# Substitutions in a nanobody directed at TusB/DsrH

A lysine on a loop of the sulfur relay protein TusB/DsrH from Pasteurellaceae lies within reach of all three binding loops (CDRs) of a designed nanobody. Nothing here has been assayed: all structures and effects on binding are a model's predictions.

Target: MLYTLSKAQYDLNELTPILAQITENDALVLWQDGVLLAVKYPQLFTKISHLFILTNDIEARGLSPLFKSITLTEFVKITETFYPQVAL

Starting nanobody: EVQLVESGGGLVQPGGSLRLSCAASGFTIKKTTDIGWVRRAPGKGEELVARINPLLDRTSYADSVKGRFTISADISKNTAYLQMNSLRVEDTAVYYCARLPSNLDGDSIDADYWGQGTLVTVSS

The two are predicted to dock like this:
Amino acid sequence: MLYTLSKAQYDLNELTPILAQITENDALVLWQDGVLLAVKYPQLFTKISHLFILTNDIEARGLSPLFKSITLTEFVKITETFYPQVAL
Amino acid sequence: EVQLVESGGGLVQPGGSLRLSCAASGFTIKKTTDIGWVRRAPGKGEELVARINPLLDRTSYADSVKGRFTISADISKNTAYLQMNSLRVEDTAVYYCARLPSNLDGDSIDADYWGQGTLVTVSS
């Protein structure tokens, strides 16, 4: 399954259980304002095997997170491997 | 039970070539598996020489080896390779195959599985 986070803020009480269900067969992509979560709450994501951050959105905000960044072309490859998609 | 077994090391003259192999057992190399080659020379720390992410068709190399080394993976053979061309004396090291975290970028060497290492000696 492919999960996406696009907002800068989520209710962590609701988000944390959902993230805990993510397995090695799933992926999580942070894009748009969702890239801010990787800087604000990096501890939420350290145990997610397939975590990706869209490069364009990181660079547009002047951020340097520790997690793997991807291009839009690479994001397409992820959608071909992990499906269906769930926008959180 | 998980093993990474390197082979292909040896003695080679400067300007020569070697191909290192890394056979995985106890797990399957998938498109989602990051594999890297780390080398350790006497008196030096560890250097991530090359990394492959087959899912993204992404490879990366240390500046010291760019244009000379090529990493690849053959998923059907459960094996990763490092083709080393135009070898130099400073490439002399023990080369380790490693499974790397797929959620990190750059030169991070936070591997969960390592091979035993294979010695490459470049000398005339």

Numbering runs sequentially along each chain and follows no antibody scheme. The lysine, target Lys68, forms a salt bridge with binder Asp34, touches binder Asp105 and lies near the like charge of binder Arg51. Nearby, CDR2 rests against a target helix bearing Glu74, Lys77, Ile78 and Thr81. Substitutions are always in the binder, and each mutant is compared with the baseline, the best design so far.

## 1. Positions 34, 56, 57 and 102

The calculation strongly disfavors p.Asp34Gly + p.Leu56Trp + p.Asp57Leu + p.Ser102Tyr. The mutant removes the carboxylates paired with target Lys68 and Lys77 and enlarges two interface side chains. No reliable pose emerges, so lost charge and crowding cannot be told apart.

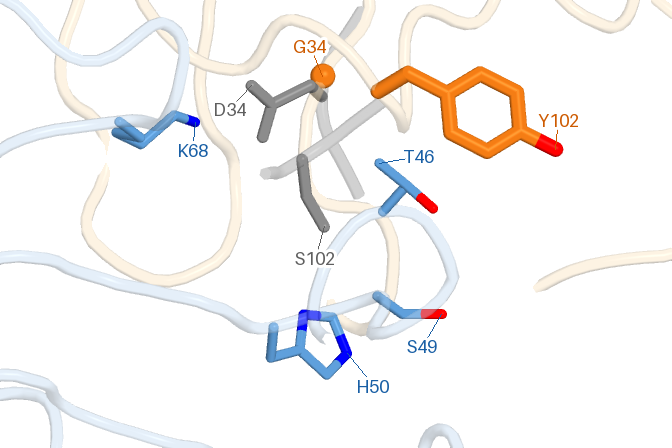
Substitutions p.Ser102Tyr + p.Asp34Gly are laid onto the baseline pose, with old side chains gray, new ones orange and target Ser49, His50 and Lys68 blue. Each close-up shows one of several predicted models, with close polar atoms joined by dashes; the discussion ignores those that don't recur across predictions.

## 2. Position 102

Alone, p.Ser102Val is predicted to bind more weakly. Serine hydrogen-bonds to target His50 and the Ser49 backbone. Valine's lack of a hydroxyl is a plausible cause, although its placement is uncertain.

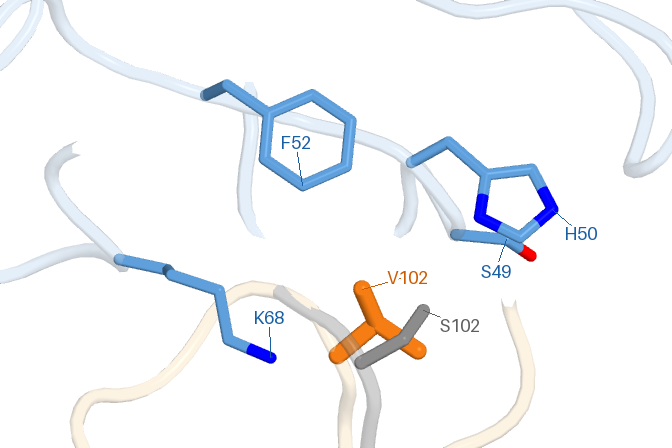
Substitution p.Ser102Val is shown with target Ser49, His50, Phe52 and Lys68.

## 3. Position 57

Substitution p.Asp57Ile is predicted to be damaging. Isoleucine cannot replace aspartate's salt bridge to target Lys77, which probably accounts for the loss, though there is no dependable structure to inspect. The starting design remains the baseline.

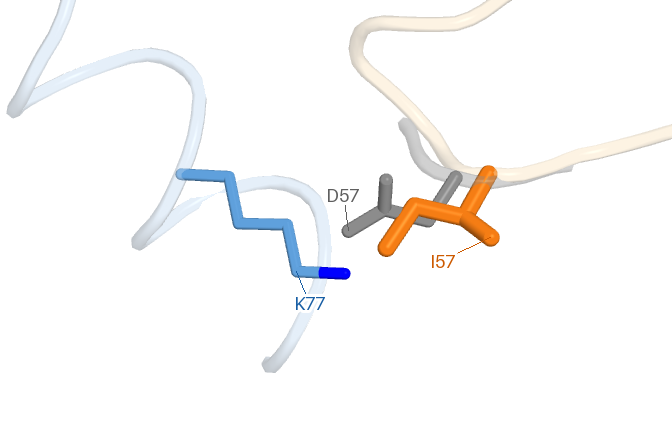
Substitution p.Asp57Ile appears beside target Lys77.

## 4. Positions 53, 102, 104 and 105

Mutant p.Asn53Leu + p.Ser102Thr + p.Leu104Gly + p.Asp105Leu is favored by the calculation and becomes the baseline. Leu53 packs against target Lys68, which asparagine only grazes, and position 105 moves from that lysine to target Phe67. Position 104 stays peripheral, Thr102 lacks serine's side-chain hydrogen bonds in this pose, and binder Asn103 loses some contacts. Better nonpolar packing may outweigh these losses, but no substitution is tested alone.

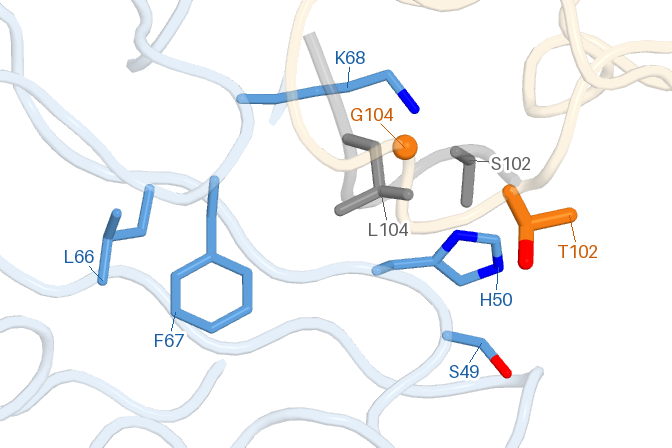
Substitutions p.Ser102Thr + p.Leu104Gly are shown with target Ser49, His50, Phe67 and Lys68.

## 5. Positions 105 and 106

With p.Leu105Phe + p.Gly106Asp, the nanobody is predicted to bind more tightly, and both substitutions are carried forward. The aromatic ring covers target Pro65 and Leu66 as well as Phe67. Asp106 adds a salt bridge to target Lys68, which also gains a hydrogen bond from the binder's Gly104 backbone. Packing and charge pairing may both contribute.

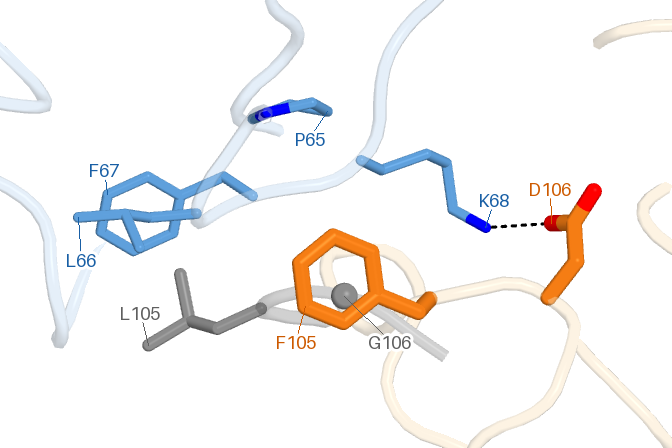
Substitutions p.Leu105Phe + p.Gly106Asp appear with target Pro65 through Lys68, the old binder laid onto the new pose.

## 6. Positions 55 and 56

The pair p.Leu55Asp + p.Leu56Tyr is predicted to be severely damaging. In the baseline, these leucines cover a largely nonpolar target patch that includes Phe52, Ile70, Ile78 and Phe82. Burying a carboxylate or fitting a larger ring there is probably costly, but the mutant cannot be placed with confidence.

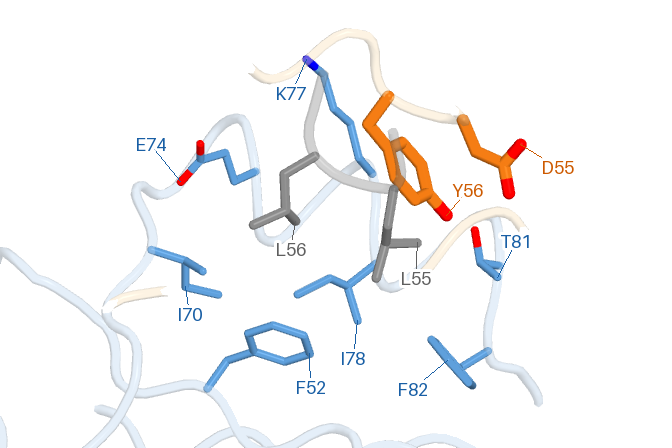
Substitutions p.Leu55Asp + p.Leu56Tyr are laid onto the baseline pose beside target Phe52, Ile70, Ile78 and Phe82.

## 7. Positions 105 and 106

The calculation disfavors p.Phe105His + p.Asp106Ile. Histidine trades phenylalanine's broad packing for a hydrogen bond to the target's Pro65 backbone, while isoleucine gives up the Lys68 salt bridge and finds no stable partner. Hydrogen bonds gained elsewhere in CDR3 apparently fail to compensate.

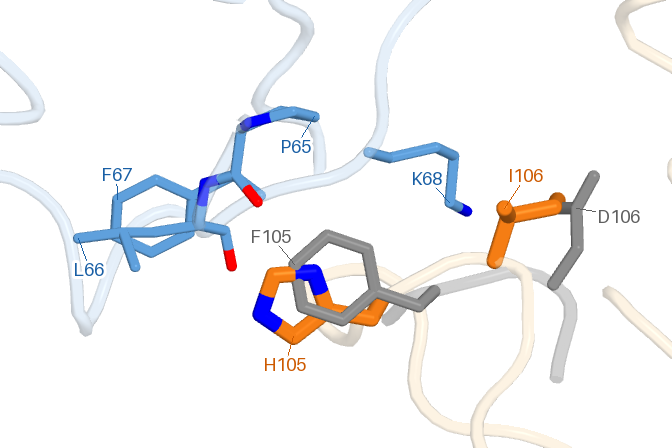
Substitutions p.Phe105His + p.Asp106Ile are shown with target Pro65 through Lys68.

## 8. Position 103

Weaker binding is predicted for p.Asn103His. Asparagine hydrogen-bonds to the target backbone at Ile48 through its side chain and at Lys68 through its main chain. Histidine loses both bonds and only skims the surface, suggesting that its ring cannot reproduce the amide's geometry.

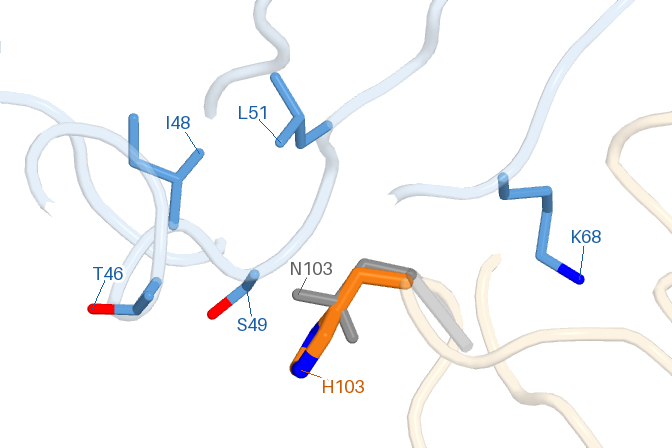
Substitution p.Asn103His appears with target Thr46, Ile48, Ser49, Leu51 and Lys68.

## 9. Positions 51 and 103

Mutant p.Arg51Asp + p.Asn103Met is disfavored by the calculation. Asp51 removes a like charge near target Lys68 but makes no lasting contact, and binder Leu53 loses its packing there. Methionine lies against target Thr46 and Phe67 without asparagine's hydrogen bonds. Either substitution could be responsible.

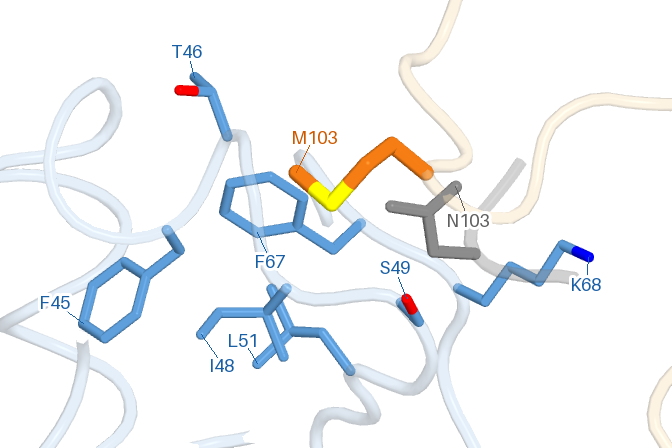
Substitution p.Asn103Met is shown with target Thr46, Ile48, Phe67 and Lys68.

## 10. Position 56

Substitution p.Leu56Val is predicted to be damaging. Valine still touches target Glu74 and Ile78 but loses Ile70 and the backbone hydrogen bond to Lys77. Leucine's extra reach appears to matter.

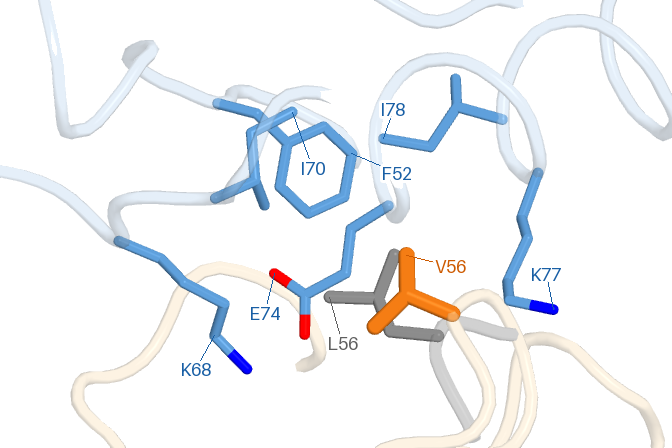
Substitution p.Leu56Val appears with target Ile70, Glu74, Lys77 and Ile78.

## 11. Position 103

Substitution p.Asn103Arg is predicted to be tolerated, with essentially no change, so the baseline keeps asparagine. Arginine gives up the bonds to target Ile48 and Lys68 but packs against Thr46 and hydrogen-bonds to its backbone. Since histidine and methionine make no such bond, a side-chain link to this loop's backbone may be what counts.

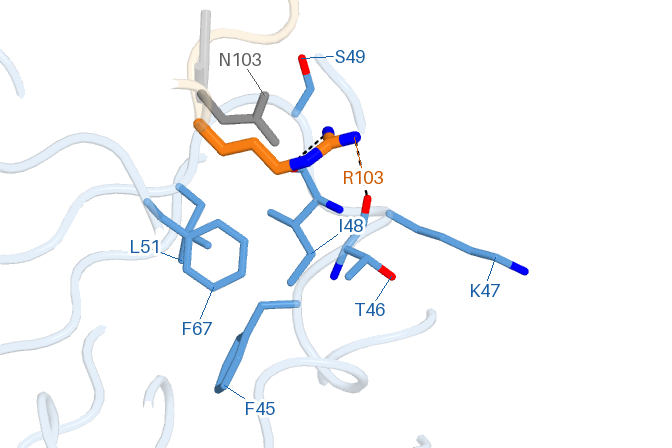
Substitution p.Asn103Arg is shown with target Thr46, Ile48 and Phe67.

## 12. Positions 53, 55, 102 and 105

Far weaker binding is predicted for p.Leu53Phe + p.Leu55Tyr + p.Thr102Ile + p.Phe105Tyr. Rings replace the leucines on target Lys68 and the nonpolar patch, and Tyr105 adds a hydroxyl where phenylalanine meets target Pro65 through Phe67. Isoleucine removes the Thr102 hydroxyl, which in this baseline bonds to target Ser49 and His50. Crowding is plausible, but no trustworthy pose confirms it.

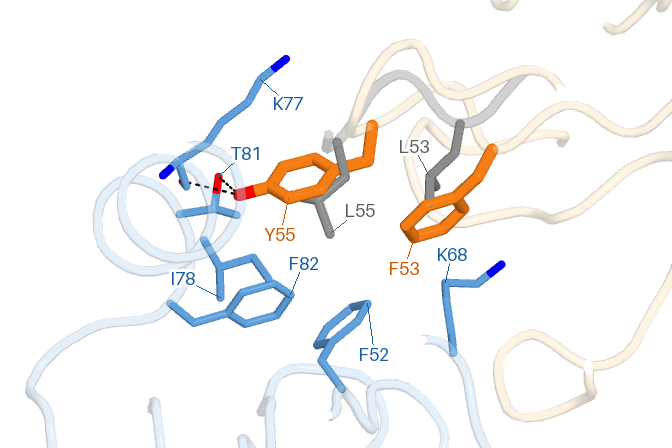
Substitutions p.Leu53Phe + p.Leu55Tyr appear with target Phe52, Lys68, Ile78 and Phe82.

## 13. Position 58

The charge reversal p.Arg58Asp is strongly disfavored by the calculation. Aspartate turns a repulsion with target Lys68 into a salt bridge, but forfeits arginine's salt bridge to Glu74 and hydrogen bond to the Ser69 backbone. Binder Thr32 and Leu55 also lose packing. Arginine's anchoring thus seems worth much more than relief of the repulsion.

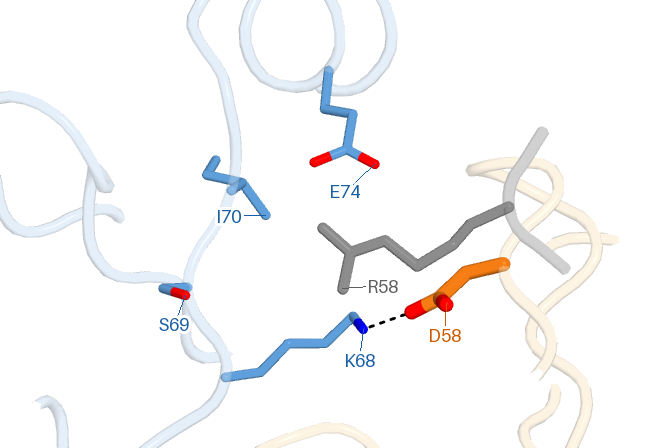
Substitution p.Arg58Asp is shown with target Lys68, Ser69, Ile70 and Glu74.

## 14. Position 105

Mutant p.Phe105Arg is predicted to bind much more tightly and becomes the baseline. Arginine keeps the packing against target Leu66 and Phe67, loses Pro65 and forms no salt bridge, so local contacts do not explain the gain. Elsewhere, binder Lys31 packs against and hydrogen-bonds to target Thr81, and binder Asn103 regains a main-chain bond with target Ser49. The whole nanobody may be better seated.

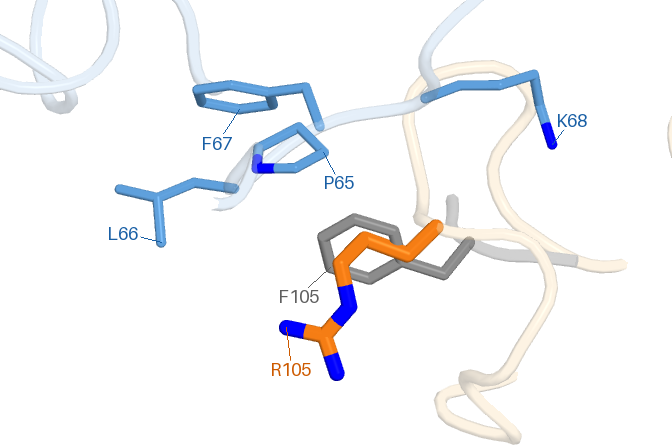
Substitution p.Phe105Arg appears with target Pro65 through Lys68.

## 15. Positions 103 and 105

Together, p.Asn103Arg + p.Arg105Gly are predicted to be damaging. Arg103 preserves asparagine's contacts and adds target Thr46, whereas glycine has no side chain to lay on target Leu66 and Phe67. Binder Thr32 and Leu55 lose packing too. Glycine is the likelier cause, although Arg103 alone is tested only on an earlier baseline.

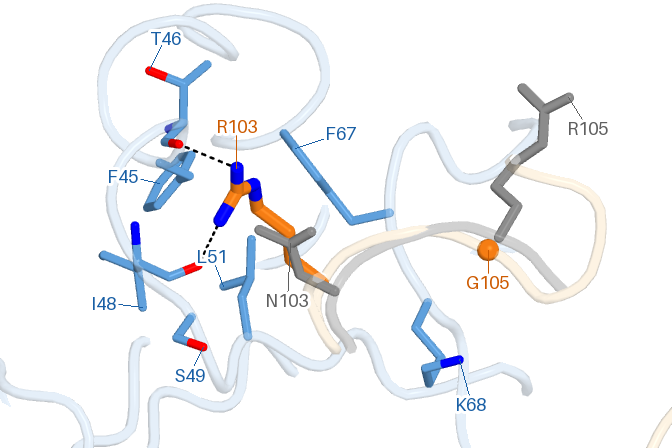
Substitutions p.Asn103Arg + p.Arg105Gly are shown with target Thr46, Ile48, Phe67 and Lys68.

## 16. Positions 33, 55, 102 and 105

The calculation heavily disfavors p.Thr33Asp + p.Leu55Ile + p.Thr102Val + p.Arg105Ser. Serine abandons target Leu66 and Phe67, and Ile55 exchanges target Phe52 for Ile78. Val102 retains threonine's packing, while position 33 has no persistent contact before or after. Shortening residue 105 may contribute, but its share cannot be separated from the rest.

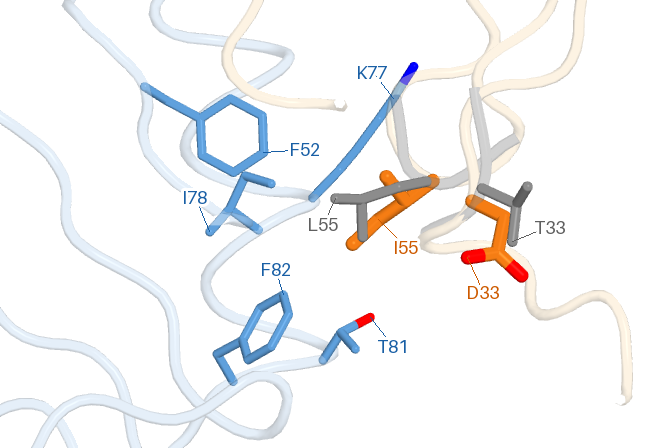
Substitutions p.Leu55Ile + p.Thr33Asp appear with target Phe52, Ile78, Thr81 and Phe82.

## The preferred design and its interface

Mutant 14 is the best overall and is predicted to bind far more tightly than the start. It carries p.Asn53Leu + p.Ser102Thr + p.Leu104Gly + p.Asp105Arg + p.Gly106Asp, and its interface is modelled with confidence.

Final nanobody: EVQLVESGGGLVQPGGSLRLSCAASGFTIKKTTDIGWVRRAPGKGEELVARILPLLDRTSYADSVKGRFTISADISKNTAYLQMNSLRVEDTAVYYCARLPTNGRDDSIDADYWGQGTLVTVSS

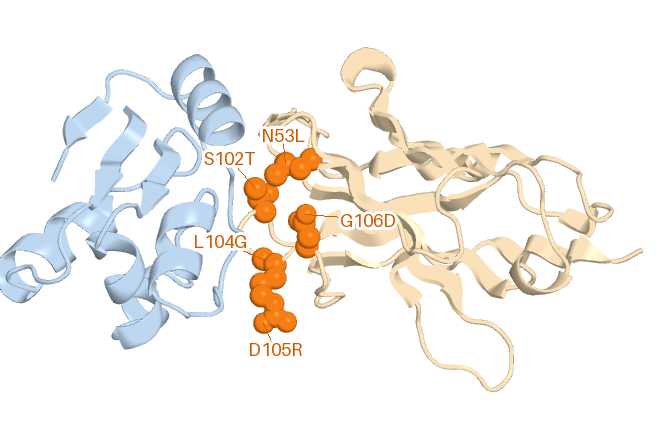
The final complex shows the target in pale blue, the binder in pale orange and side chains that differ from the start as orange spheres.

Around target Lys68, the predictions favor carboxylates at binder positions 34 and 106 and leucine at 53, although none is varied alone. Along the target helix, they favor binder Leu55 and Leu56 on the nonpolar patch, with Asp57 and Arg58 pairing with target Lys77 and Glu74, respectively. In CDR3, they favor a small hydroxyl-bearing residue at 102, a side chain at 103 that hydrogen-bonds to the target backbone, and a long one at 105 lying across target Leu66 and Phe67, with arginine the best of those tried.

The predictions argue against removing the charge at binder position 57, reversing it at 58 or shortening Leu56. On the less direct evidence of combined substitutions, they also discourage charged or aromatic replacements for the CDR2 leucines and small residues at 105.